# Substitutions in a minibinder against Coq4

An arginine on a target helix was the site's most distinctive residue, offering both a positive charge for pairing and a long hydrocarbon stem for packing. The target was Coq4, a coenzyme Q (ubiquinone) biosynthesis protein from Bacteroidota, and the binder was an 83-residue minibinder. All structures and outcomes here were computed, with binding effects predicted from modelled interfaces rather than measured.

Target sequence: MKKIRLKLMLHLYSWSSSVYADIFKWNKKAWGISKEEFLTYPVGSIGHGLGLFYASKGFDVMAKLENHDVFHIITETGTEIQDEIAMQYLLLGNGKISLYLIGMITIGGILFPEHFKYYRRTFQKGRSLQKFHHIEFKTILHYQLTEFQIALYSKNIQVDLNK

Starting binder: GKSLKELIKEAKETLPKIIKNLPKALKSERKLLKVVIKNGKKDKDDDEEFEKKDNENEKDATKVIKLLVKYYKILEEIVKKLQ

Backbone model:
């Protein structure tokens, strides 16, 4: 039963991520930065962290989804299916509302209901963090990741990020 | 195994059951989501409400999950017979 649930959700997630990029990001450009190029960013930066993320997971850079991938790094959220669902709960707590987010929490909550304690924790985490879901991370890839996270958890980040 | 006609009949019988049970699962999930969204003071009463709604949601979702898994397996077999 779990293997087929996982196949169903992975098919929906893969399809929806591609459709999401095509439909909701049609007027956006890929960053045009390769995995190797991310690794040339200053050590400890968001950009370098993203390079390590792609290298360690064996992921390819998905065009137009790079900003989402930064969310995994700054919130330290894994990449298993329950983590991707939990990320949407975290983003909801952080103030994001979108058709994609609503779809993911609805379908994910039905297919993987056993993780709702985890989803509740990530929602609460999102509410406790400085608002970040709107940030264009392409422009701050050089910023030190740990300093960004400290500010994110302290809600003082708005002064630094807007510069 | 089953013939293509038998598989198509089973798919036609299973899909309405999914559609019939889905509204209750969605309603249970919405109720649980409301508890999750509440300004979450972690006290005993809030945790008890969460656990009650979590259990109800898991029950209702599992009924839909079992039907979805059955439907997926039927579709997989149909695809194999068409190859």

That arginine was target R120. In the starting model, binder V36 on the first helix and F50 on the second lay against it, while binder D47 paired with its charge. Nearby, binder E51 formed a salt bridge with target K117. Farther along the second helix, binder A61 and I65 covered target I110 and P113, and binder V69, Y72 and K73 met target I4. Every substitution below was made in the binder, starting from the running best.

## Trial 1: F50->Y/E51->D

The predicted effect of F50->Y/E51->D was strongly negative. Both positions lay on the second helix, where F50 had rested against target F116, K117 and R120, and E51 had paired with K117. Tyrosine added a hydroxyl and aspartate shortened the acid's reach. The variant could not be placed reliably, and either change might have been responsible.

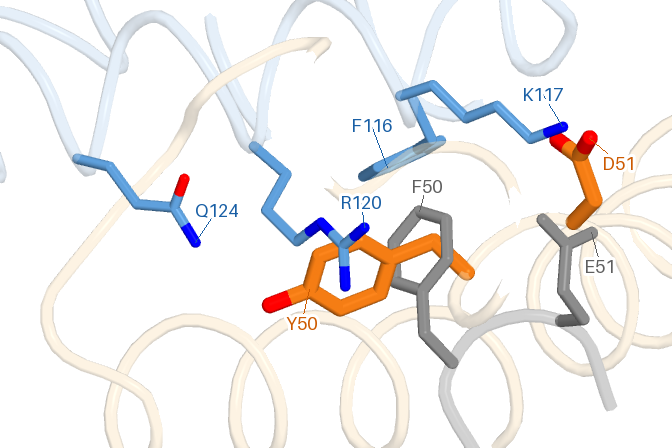
F50->Y/E51->D near target F116, K117 and R120, with old side chains in gray, new ones in orange and target residues in blue. Each close-up shows one of several predicted models, with close polar atoms joined by dashes; a bond that most other predictions lack is treated as absent in the text.

## Trial 2: E51->D/N57->I/Y72->I

With E51->D/N57->I/Y72->I, the binder was much less likely to bind, by the model. Besides shortening the partner of target K117, this replaced N57, which had grazed target G109, P113 and F116, and removed the Y72 ring from target I4 and L8. No dependable complex emerged to tell these effects apart.

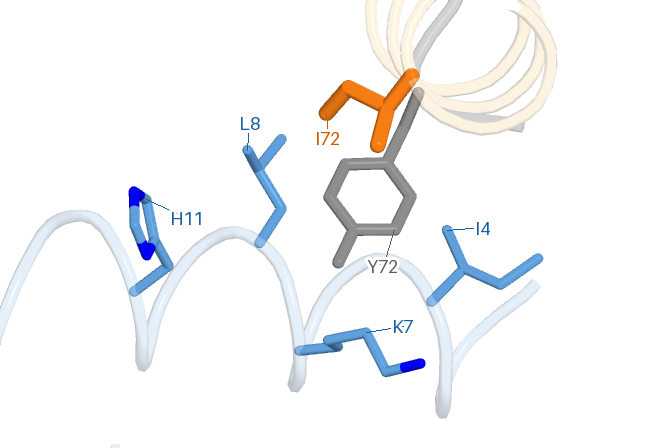
Y72->I beside target I4, K7, L8 and H11.

## Trial 3: E51->H/A61->N/V69->L

E51->H/A61->N/V69->L was predicted to weaken binding greatly. Histidine took away the negative charge facing target K117, asparagine put a polar amide where A61 had met target I110 and P113, and leucine enlarged the residue against target I4. Each was a plausible liability, but the binding geometry was too uncertain to single one out.

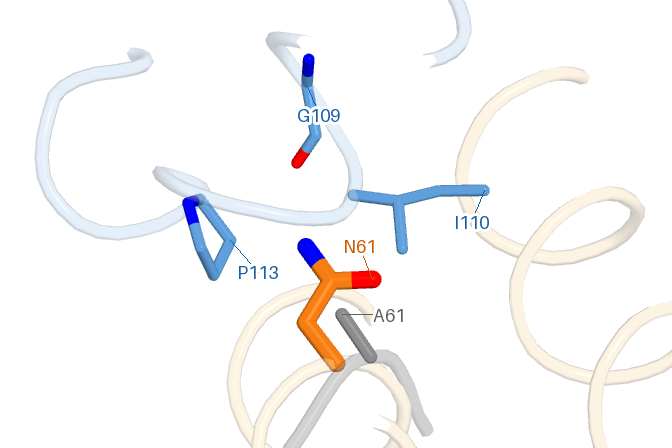
A61->N near target G109, I110 and P113.

## Trial 4: D43->G/D45->N

D43->G/D45->N was superior by the score and became the running best. Neither aspartate, both in the loop between the helices, had held a lasting contact with the target. G43 made none either, but N45 settled against target R120 and hydrogen-bonded to Q124. New hydrogen bonds also linked binder N39 to target R120 and the backbone of binder G40 to target R127.

Glycine's flexibility and less crowding of negative charge may have let this region approach the target, although the two substitutions were not tested separately.

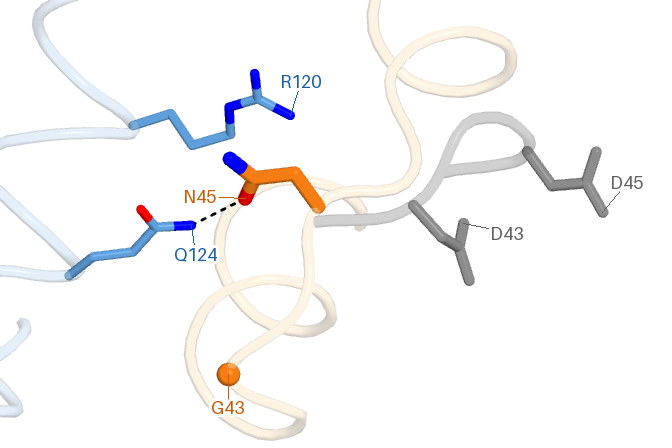
D43->G/D45->N with target R120 and Q124.

## Trial 5: K41->Y/E51->V

K41->Y/E51->V proved far inferior by the score. K41, at the end of the first helix, had only brushed target R127, and its replacement brought in a bulky ring. Valine could not preserve E51's salt bridge to target K117 and is also less comfortable in a helix. With no trustworthy pose, neither explanation could be confirmed.

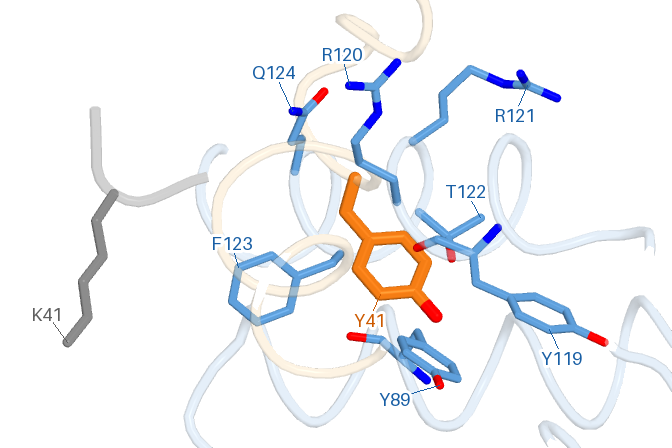
K41->Y near target R120, F123 and Q124.

## Trial 6: Y72->R

On its own, Y72->R had a large negative predicted effect. The tyrosine had lain across target I4 and L8, whereas the arginine variant found no well-defined placement. A ring probably suited those nonpolar side chains better than a flexible, charged group, which may also have been repelled by nearby target K7.

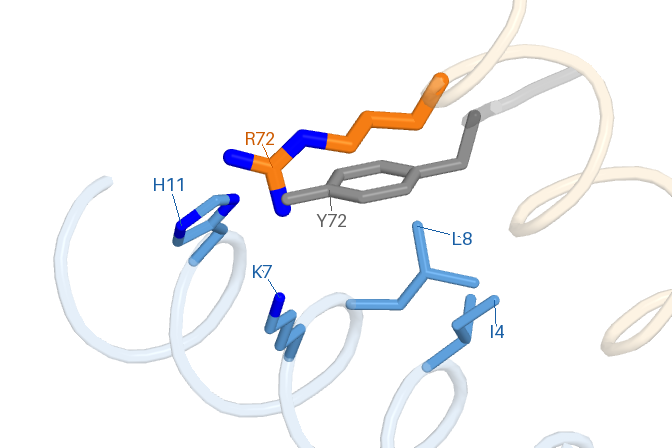
Y72->R beside target I4, K7, L8 and H11.

## Trial 7: A25->V/E51->F/V69->I

The model judged the A25->V/E51->F/V69->I variant far less likely to bind. A25 had been in marginal contact with target I110, and V69 had sat against target I4; both grew larger. Phenylalanine meanwhile removed the acid that paired with target K117. Crowding or the missing charge could have mattered, but the complex was too poorly defined to say.

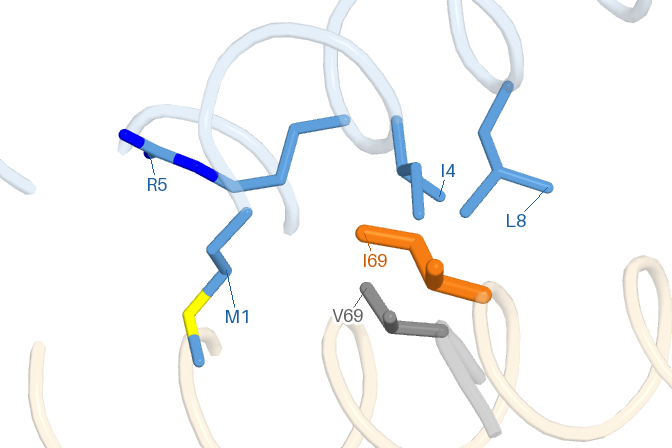
V69->I among target M1, I4, R5 and L8.

## Trial 8: V36->I/F50->T/E76->S

Binding was predicted to weaken sharply with V36->I/F50->T/E76->S, and the running best stood. V36 had contacted target R120 and F123, while E76 had only skimmed target K7. The biggest chemical change was at position 50, where a small, polar threonine replaced the ring covering target F116, K117 and R120. That made it a suspect, though no reliable structure was available to check.

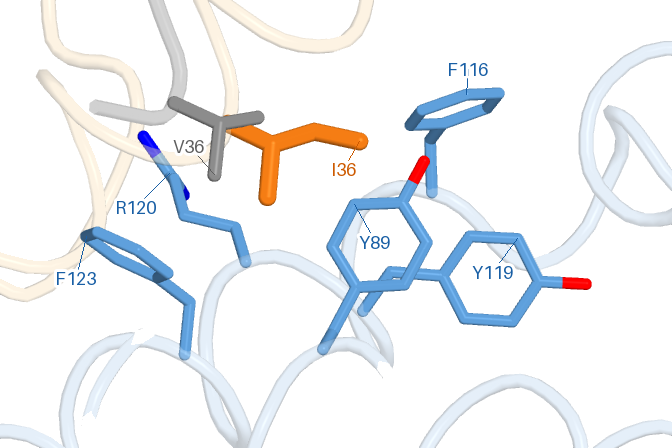
V36->I near target F116, R120 and F123.

## Trial 9: V36->I

The predicted effect of V36->I alone was positive, and it was carried forward. Isoleucine kept valine's contacts with target R120 and F123 and also reached F116. Its extra carbon probably filled space between the aromatic rings and the arginine stem. The previous trial's setback therefore pointed to F50->T, E76->S or the combination.

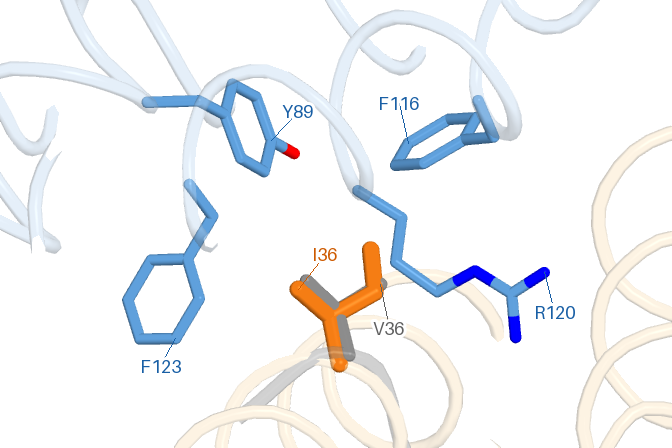
V36->I with target Y89, F116, R120 and F123.

## Trial 10: L26->N/E29->K/L33->Y

L26->N/E29->K/L33->Y left the binder much less likely to bind, by the model. On the first helix, L26 had leaned on target I110, E29 had lain against target T106, G109 and F116, and L33 had lightly touched target Y89 and L92. The variant made a nonpolar contact polar, reversed a charge and added bulk all at once, and no convincing complex resulted.

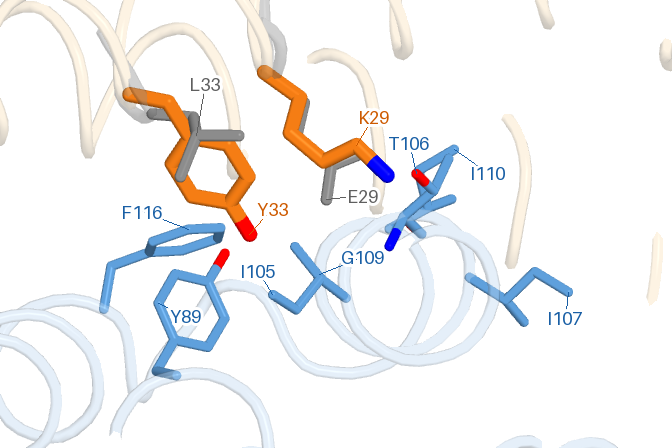
E29->K/L33->Y near target Y89, T106, G109 and F116.

## Trial 11: K27->E

By the score, K27->E was inferior by a wide margin. The contacts did not explain this: K27, on the first helix, had no persistent target partner, and the variant's placement was uncertain. The charge reversal might have disturbed the binder's own structure, but that remained conjecture.

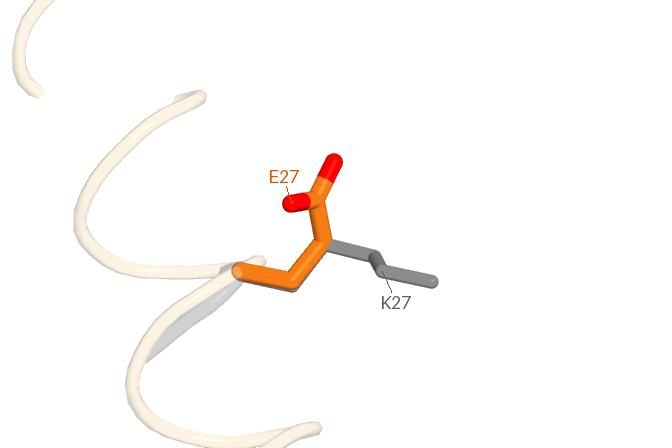
K27->E, with no target residue close enough to be drawn.

## Trial 12: F50->Y

F50->Y by itself was predicted to weaken binding severely. Phenylalanine had nestled against target F116, K117 and R120, and a single added hydroxyl was enough to leave the pose in doubt. The site probably had little room or no suitable partner for that polar group. Together with the threonine variant, this suggested a preference for a fully nonpolar ring. It also meant that the first trial said little about E51->D.

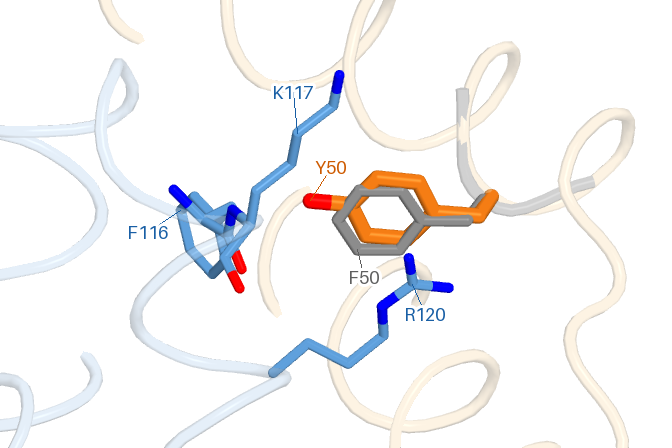
F50->Y against target F116, K117 and R120.

## Trial 13: N39->E/N57->F/E58->T

N39->E/N57->F/E58->T was predicted to strengthen binding, and all three substitutions entered the running best. On the first helix, E39 turned a hydrogen bond with target R120 into a salt bridge. On the second, F57 spread across target G109, I110, P113 and F116, a patch that asparagine had scarcely reached. T58 kept a faint contact with target P113 but no longer touched target E114, possibly easing repulsion between acids.

Binder E29 lost its contact with target G109, and binder A61 its contact with I110, both now covered by F57. The charge pair and the ring were each plausible contributors, but neither was isolated.

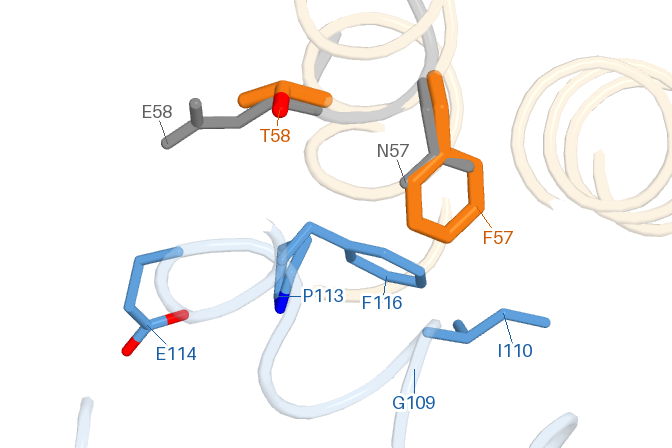
N57->F/E58->T beside target G109, I110, P113, E114 and F116.

## Trial 14: I36->W/E51->Y

For I36->W/E51->Y, the predicted effect was heavily negative, with no credible docked arrangement. Tryptophan may have overfilled the space that isoleucine occupied among target F116, R120 and F123. Tyrosine also removed the charge facing target K117, so the result did not establish a size limit at position 36.

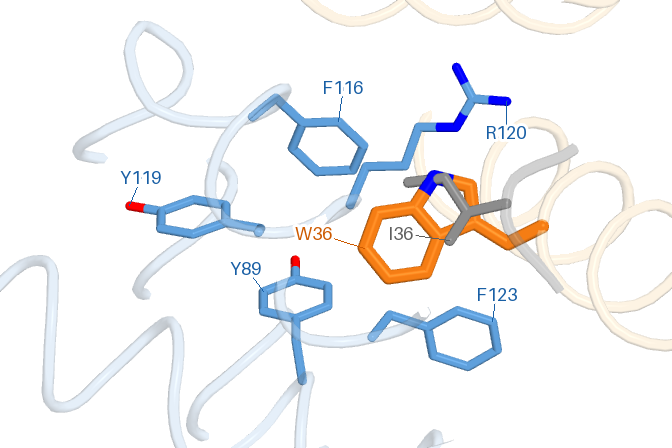
I36->W among target F116, R120 and F123.

## Trial 15: E39->A/D47->G/D54->S

The E39->A/D47->G/D54->S variant was far inferior by the score. E39 and D47 had each formed a salt bridge with target R120, while A39 and G47 made no stable target contact. S54 kept aspartate's light touch on target F116 but lost that on P113. Binder N45, though unchanged, also let go of target R120 and Q124. The acids may thus have held the neighbouring loop in place as well as pairing with the arginine, although glycine could also have loosened the second helix.

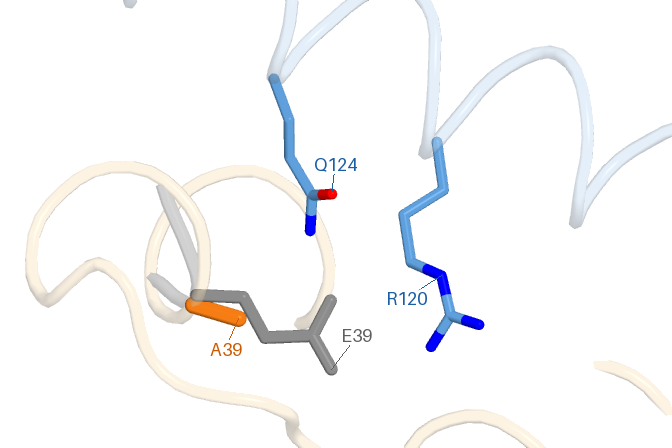
E39->A near target R120 and Q124.

## The final design and what the target wants

The best design overall came from trial 13 and combined V36->I/N39->E/D43->G/D45->N/N57->F/E58->T. It was far superior to the start by the score, and its interface was predicted with confidence.

Final binder: GKSLKELIKEAKETLPKIIKNLPKALKSERKLLKVIIKEGKKGKNDDEEFEKKDNEFTKDATKVIKLLVKYYKILEEIVKKLQ

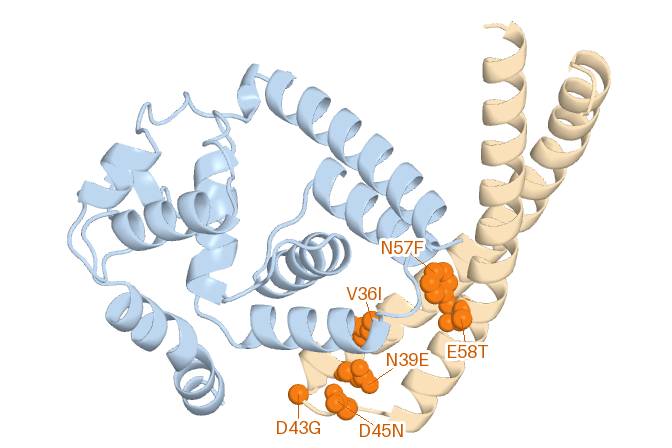
The whole final complex, with the target in pale blue, the binder in pale orange and side chains that differ from the start as orange spheres.

The predictions favored surrounding target R120 with both kinds of chemistry: acids at binder positions 39 and 47 for its charge, and I36 and F50 for its stem and the adjacent aromatic rings. They also favored the G43/N45 loop, with which binder N45 and G40 hydrogen-bonded to target Q124 and R127.

Elsewhere, the favored design covered target G109, I110, P113 and F116 with an aromatic F57, supported by nonpolar binder L26, L32, A61 and I65. Binder V69 and the Y72 ring covered target I4, with the ring extending to K7 and L8. Glutamate at binder position 51, opposite target K117, was the prudent choice: every variant replacing it fared much worse, though always alongside other substitutions.

The clearest things to avoid, by the model, were a hydroxyl on the ring at position 50, arginine at 72 and glutamate at 27, each costly alone. Evidence against tryptophan at 36 or removing the acids around target R120 came only from combined substitutions.